Editing a minibinder against the ribonuclease VapC

The starting design was an 82-residue minibinder that laid the face of a beta sheet across helices of its target, the bacterial ribonuclease VapC, with one edge beside a target loop.

Target sequence: MGMIFDSCIWVGLAAGEVDHQSVIAAAGDAPVFASVISLGELGFGVEICADPAERAVRAAYLQQVEQRPTLEISRHTAAAFSVLAAAVKRAGRSPRPRYNDLWLAAQAIEHGYALLTRNASDFAGLPGLRLATLPGEPRL

Starting binder: MRRRLRLPSGVYEFDEDPSVNILPVHRDEDGLIFVIFFDGKFLIEVFYRGRFIEEFEVESEEEAERIVREAEEEIRRRKRRR

Modelled complex:
């Protein structure tokens, strides 16, 4: 079973806010995947950065993340999104405007992978999603 | 409280809280099958090349297992027709 990192994990690693050993401990032997959603979010961070030196640092980090096996958005992802959104509605909840979180969850469901996040509350109540957190951080 | 389906692709467990159980029991290049446990029932949703094909609603593990295997065969048949 594989593991997808939420964008906040990539950002936290880049900023030194997330310890690499904690990520290794959380992932164990699971193969780690990047999401094209997270590449887009990291790329946005590059494009809006006004300071040329900091922008270069962010761009270099994005290039490192791009070397990971990357999950694309496909017709299978769209099917997973539809199933997820319908299940949320059946549980008496509507899909929220945080579409990037829903698409990340849909990728996890499509592949049967876990999602590692620092913000488990952002994914609370999403049916069928396996969440993981860093050691010492709150679980749901 | 967990219910199980035994399929060629593996053993799948479902919690009795149906809102949290969506499992991709089949995924290949063309086909995708989800099993959802909801309200004491198994919903089996079958997609081929991203298009919704069929949905089945059953109450028993044995019926769910049979339907998934039949859906996998249908996916294989569709692949051979191209």
């Amino acid at each position: 079973m594989g593991m997808i990192f939420d964008s906040c994990i990539w950002v936290g690693l880049a900023a030194g806010e997330v310890d690499h050993q904690s990520v290794i401990a959380a992932a164990g032997d699971a193969p780690v995947f990047a999401s094209v959603i997270s590449l887009g979010e990291l790329g946005f961070g590059v494009e809006i950065c006004a300071d040329p030196a900091e922008r270069a640092v962010r761009a270099a980090y994005l290039q490192q993340v791009e070397q990971r096996p990357t999950l694309e958005i496909s017709r299978h992802t769209a099917a997973a999104f539809s199933v997820l959104a319908a299940a949320v509605k059946r549980a008496g909840r509507s899909p929220r405007p945080r579409y990037n979180d829903l698409w990340l969850a849909a990728q996890a469901i499509e592949h049967g992978y876990a999602l590692l996040t620092r913000n488990a509350s952002d994914f609370a109540g999403l049916p069928g999603l396996r969440l993981a957190t860093l050691p010492g951080e709150p679980r749901l | 409280m967990r219910r199980r389906l035994r399929l060629p692709s593996g053993v799948y467990e479902f919690d009795e809280d149906p809102s949290v159980n969506i499992l991709p029991v089949h995924r290949d290049e063309d086909g995708l099958i989800f099993v959802i446990f909801f309200d004491g029932k198994f919903l089996i949703e079958v997609f081929y090349r991203g298009r919704f094909i069929e949905e089945f609603e059953v109450e028993s593990e044995e019926e769910a297992e049979r339907i998934v295997r039949e859906a996998e065969e249908e996916i294989r048949r569709r692949k051979r027709r191209r």

The binder's Ile22, Phe34, Ile36 and Phe47 gathered around the target's Val83. To one side, binder Arg27 formed a salt bridge with target Glu110, while binder Val20 made a backbone hydrogen bond to Gly128 in the target loop. Nothing was measured in a lab: both the structures and the effects of edits were computed predictions. Each candidate was built from, and compared with, the best design so far, called the reference.

The first candidate was P24V/R49E. The binder's Pro24 had rested against target Glu110 and Gly112, and its Arg49 had grazed target Arg75. The pair ranked far better and became the reference. Val24 met the target's Ile109 and Glu110, and Glu49 made a backbone-mediated hydrogen bond with Arg75. Binder Pro18 and Asn21 took over from Val20 in bonding to Gly128. Valine suits a strand better than proline, and glutamate removes a like charge near Arg75, so either edit could have contributed.

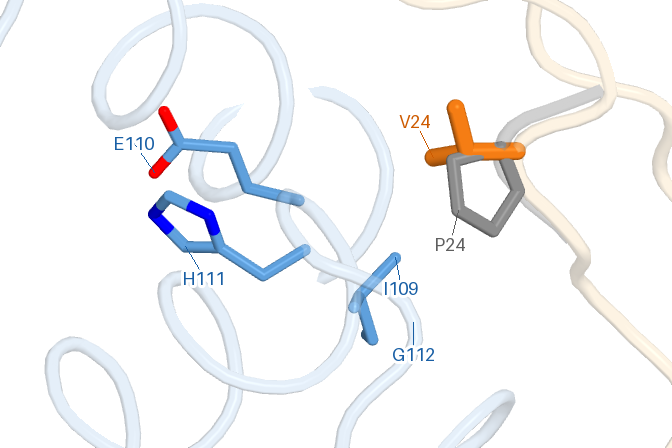
P24V beside target Ile109, Glu110, His111 and Gly112, with the old side chain gray, the new one orange and target residues blue. Dashes in these pictures mark polar contacts in a single prediction; the description keeps to bonds found in a majority of the models.

F34V/F47V shrank two aromatic residues in the binder's sheet. Both had touched target Ala79 and Val83, with Phe34 also reaching Ala80 and Ile109. This candidate ranked far worse and could not be placed reliably on the target. Valines were probably too short to cover a patch whose alanines offer so little side chain of their own.

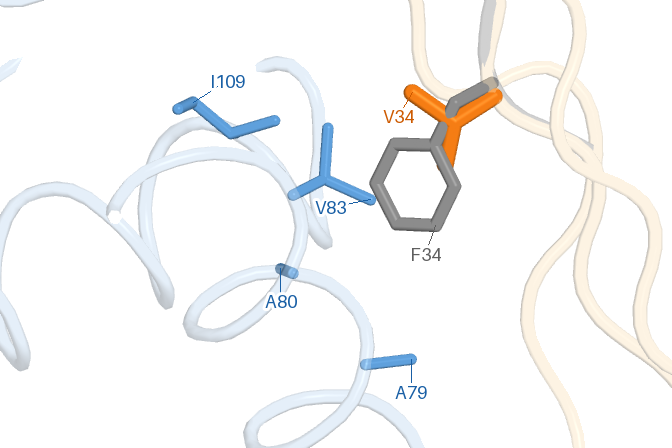
F34V, overlaid on the earlier pose, with target Ala79, Ala80, Val83 and Ile109.

V24P/E49K restored proline where binder Val24 had met target Ile109 and Glu110, and put lysine in place of the glutamate bonded to target Arg75. The edits were expected to hurt greatly. Pro24 contacted only the target's Gly112, and Lys49 hardly reached Arg75. A less regular strand and renewed charge repulsion were both plausible causes.

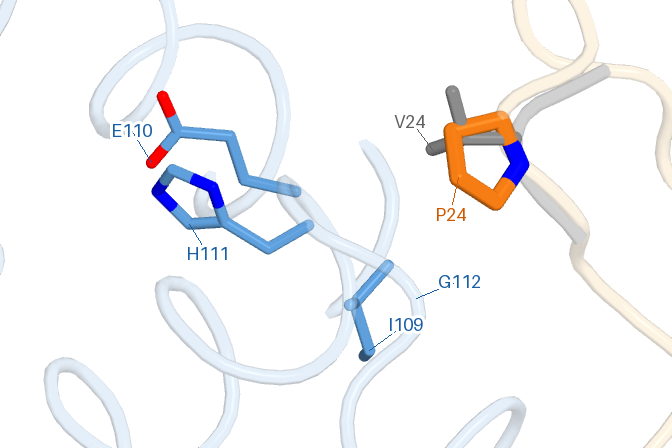
V24P next to target Ile109, Glu110, His111 and Gly112.

In P18D/F38Q, the binder's Pro18 had lain against target Gly125 and bonded to Gly128, while its Phe38 had leaned on target Arg90. The result ranked far worse. Asp18 made no lasting contact, Gln38 only brushed Arg90, and binder Asn21 let go of the target loop. Proline may have held the binder's loop in shape, and glutamine lacks a flat ring to lay along arginine.

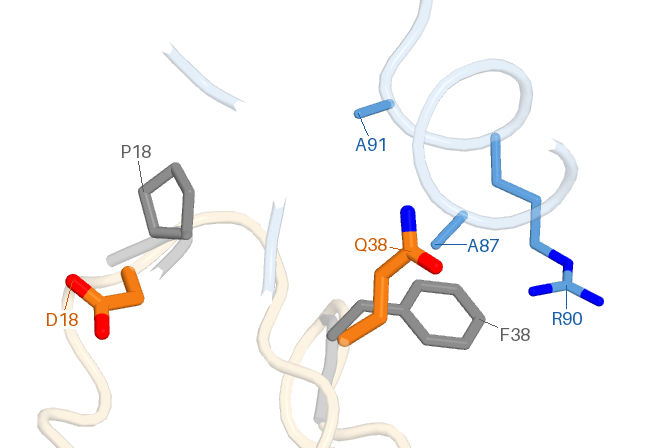
P18D/F38Q near target Ala87, Arg90 and Ala91, with the old binder overlaid on the new pose.

N21I/E73R changed binder Asn21, which had touched target Pro127 and hydrogen-bonded to the Gly128 backbone, and Glu73, in the binder's helix with no stable target contact. It ranked far worse than the reference. Neither new residue engaged the target, and binder Pro18 lost its bond to Gly128. Isoleucine's side chain cannot form hydrogen bonds, a likely factor, although the edits were not separated.

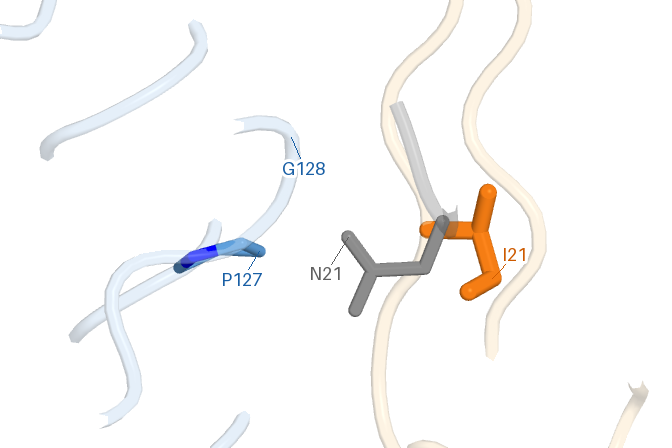
N21I beside target Pro127 and Gly128.

R27Y/E49P replaced the binder arginine that lay against target His76 and paired with Glu110, along with the loop glutamate bonded to target Arg75. This was expected to hurt badly, and no dependable binding position emerged. Tyrosine cannot make the salt bridge and proline restricts the backbone, either of which might explain the result.

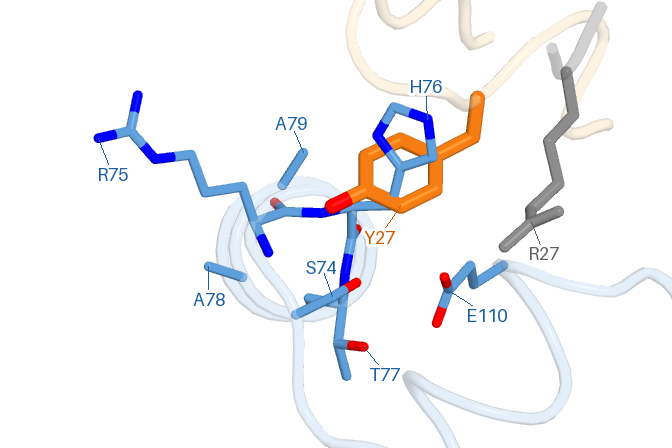
R27Y, overlaid on the earlier pose, with target Ser74 through Ala79 and Glu110.

L32M/F52L edited binder Leu32, a strand residue touching target His76, and binder Phe52, which had no regular partner on the target. The candidate ranked better, and both edits were carried into the new reference. Met32 kept His76 and also reached the target's Glu110, while binder Arg51 no longer sat close to the like-charged target Arg75. Methionine's longer, flexible chain may have spanned the site better, though an indirect effect of Leu52 remained possible.

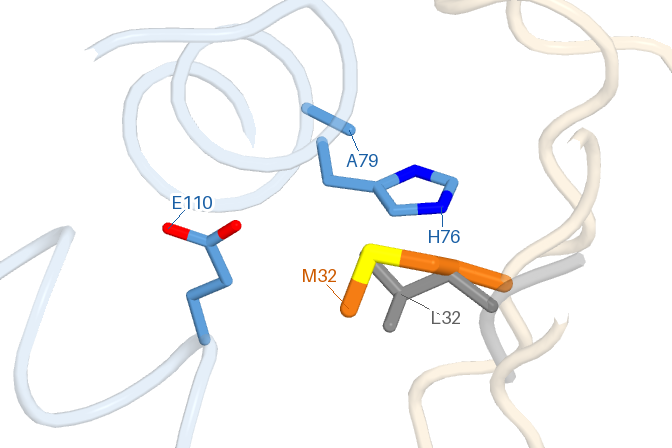
L32M among target His76, Ala79 and Glu110.

D28N/F47L altered binder Asp28, which had a backbone-mediated hydrogen bond with target His76, and binder Phe47, which covered target Ala79 and Val83. It ranked far worse, and its placement was uncertain. With no contacts to inspect, the lost negative charge and the lost aromatic surface both remained suspects.

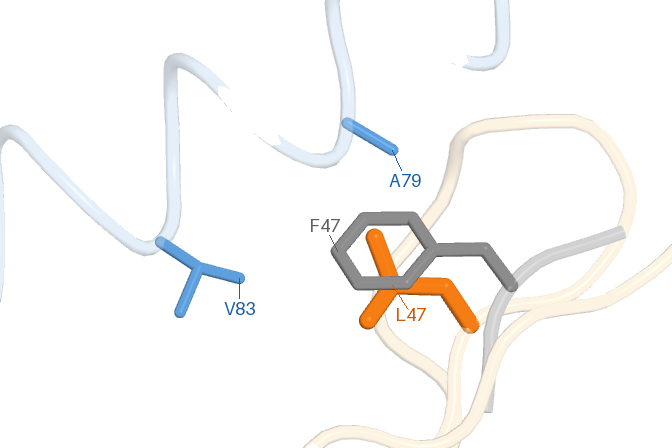
F47L with target Ala79 and Val83.

F34V/F38Y changed two rings on one binder strand: Phe34, over target Ala79, Ala80 and Val83, and Phe38, against target Arg90. The pair was expected to hurt severely and gave no trustworthy model of the complex. That had now happened twice with Val34, suggesting that the position needed bulk, though tyrosine's added hydroxyl could also have mattered.

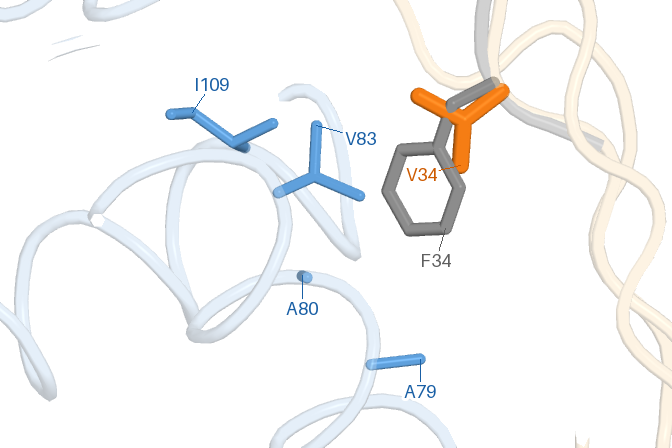
F34V with target Ala79, Ala80, Val83 and Ile109.

Next came M32L/E49K. The binder's Met32 had spanned target His76 and Glu110, while its Glu49 only skimmed target Arg75 in this reference. The candidate ranked far worse. Leu32 kept just His76, Lys49 stayed at the fringe of Arg75, and binder Pro18 lost its backbone bonds to target Gly128 and Leu129. Shorter reach and a positive charge facing arginine may together have shifted the binder.

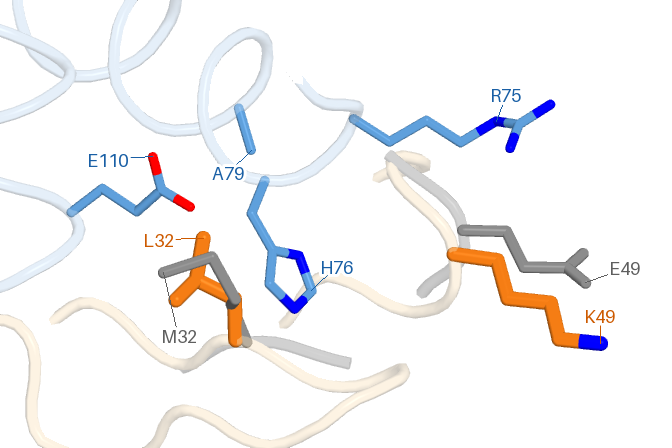
M32L/E49K near target Arg75, His76, Ala79 and Glu110.

I22F/E49K combined the same charge reversal near target Arg75 with a ring at binder Ile22, which had nestled among target Val83, Pro127 and Gly128. It ranked far worse, with no convincing docked arrangement. Phenylalanine might have fitted poorly between helix and loop, but Lys49 had also appeared in two earlier setbacks.

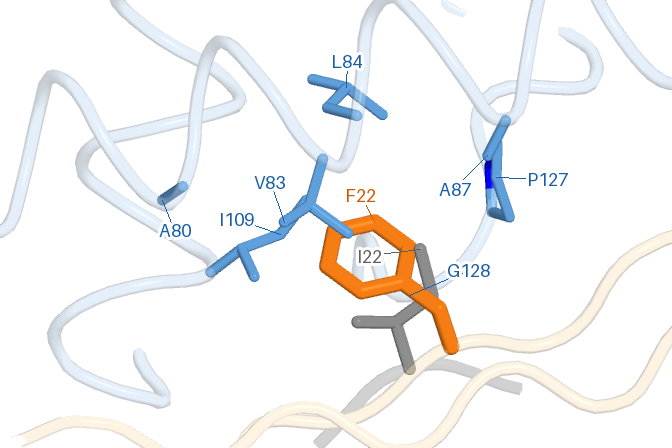
I22F, overlaid on the earlier pose, with target residues including Val83, Leu84, Ile109, Pro127 and Gly128.

L43Y/F47M edited one binder strand at Leu43, in faint contact with target Arg90, and Phe47, on target Ala79 and Val83. These edits were expected to hurt a great deal. Tyr43 found no consistent partner, and Met47 held Ala79 but lost Val83. A slender methionine probably could not cover both as the ring had.

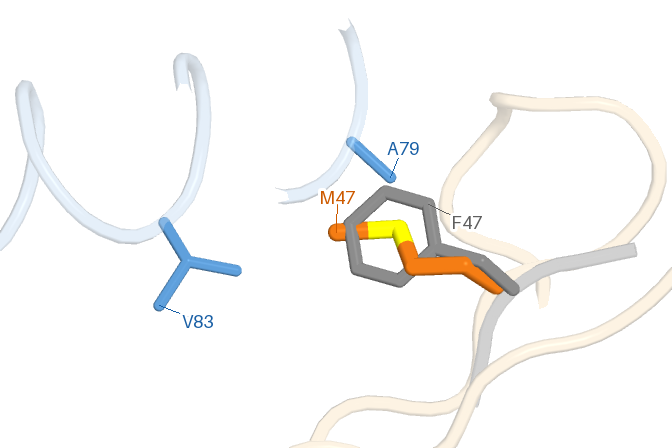
F47M facing target Ala79 and Val83.

In E29D/F34I, binder Glu29 had made a backbone-mediated hydrogen bond with target His76, and binder Phe34 had covered target Ala79, Ala80 and Val83. The combination ranked far worse. Asp29 scarcely met His76, and Ile34 retained only Val83. Binder Met32 traded the target's Glu110 for Ala79. Preserving charge and hydrophobic character was apparently not enough when both side chains became smaller.

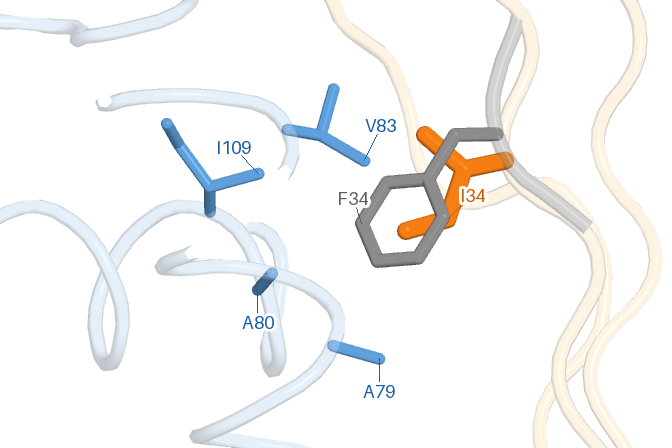
F34I facing target Ala79, Ala80, Val83 and Ile109.

D28N/E29T neutralized two acidic binder loop residues, both linked to target His76 by hydrogen bonds involving backbone. It was expected to hurt substantially. Thr29 kept its bond, but Asn28 was left with a glancing contact. Binder Arg51 again approached target Arg75, and binder Pro18 came off the target loop. The acids may have helped position the binder near Arg75's positive charge.

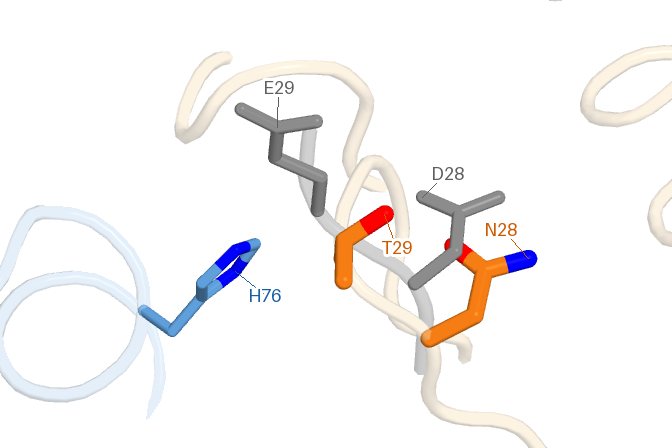
D28N/E29T beside target His76.

I22F/F38W enlarged binder Ile22, between target Val83, Pro127 and Gly128, and binder Phe38, on target Arg90. This candidate ranked far worse. Phe22 added contacts with the target's Leu84 and Ile109, but Trp38 lost Arg90, binder Asn21 left the target loop, and binder Pro18 lost its bond to target Leu129. The extra bulk seemed to gain local packing at the expense of neighboring contacts.

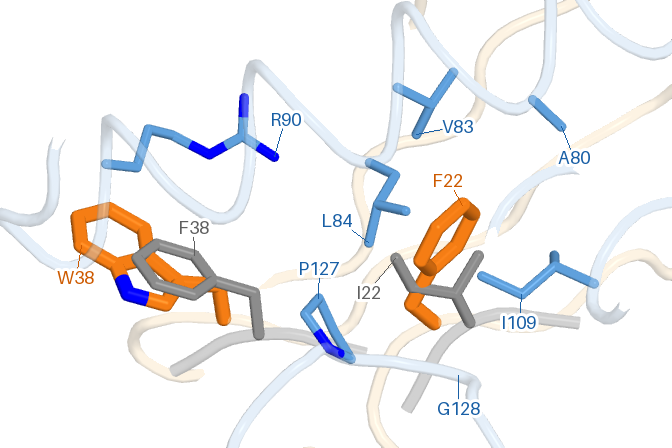
I22F/F38W with target residues including Val83, Leu84, Arg90, Ile109 and Pro127.

N21L/I22L put leucines at binder Asn21 and Ile22, both of which had engaged target Pro127 and Gly128, with Ile22 also on Val83. The pair ranked far worse. Leu21 had no stable contact, and Leu22 gained the target's Leu84 but left Gly128. Binder Val20 picked up nonpolar contacts as binder Pro18 lost its backbone bonds. The new packing probably could not replace the hydrogen bonds to the target loop.

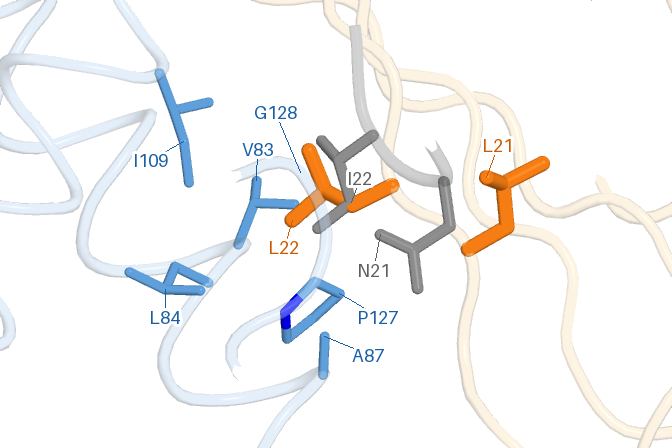
N21L/I22L with target Val83, Leu84, Ala87, Ile109, Pro127 and Gly128.

The best design overall carried P24V/L32M/R49E/F52L. It ranked far better than the start, and its interface was predicted with confidence.

Final binder: MRRRLRLPSGVYEFDEDPSVNILVVHRDEDGMIFVIFFDGKFLIEVFYEGRLIEEFEVESEEEAERIVREAEEEIRRRKRRR

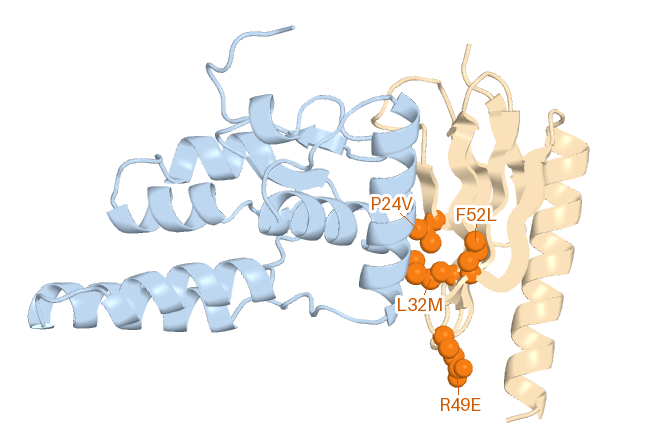
The final complex, with the target pale blue, the binder pale orange and side chains that differ from the start as orange spheres.

The predictions favored a binder that covered the target's Ala79, Ala80 and Val83 with aromatic rings at positions 34 and 47, supported by isoleucines at 22 and 36 and by Phe38 against target Arg90. Along the target loop from Gly125 to Leu129, they favored the binder's Pro18 and Asn21, which hydrogen-bonded to its backbone. Around target His76 and Glu110, the preferred binder had a strand-friendly valine at 24, a salt-bridging arginine at 27, a flexible methionine at 32 and acidic residues at 28 and 29, with another acid at 49 near target Arg75.

Because edits came in pairs, each single-position preference was an inference. Within that limit, the predictions argued against shrinking the binder's central rings, adding bulk at 22 and 38, making 21 hydrophobic, putting proline at 24, or setting a positive charge opposite the target's Arg75.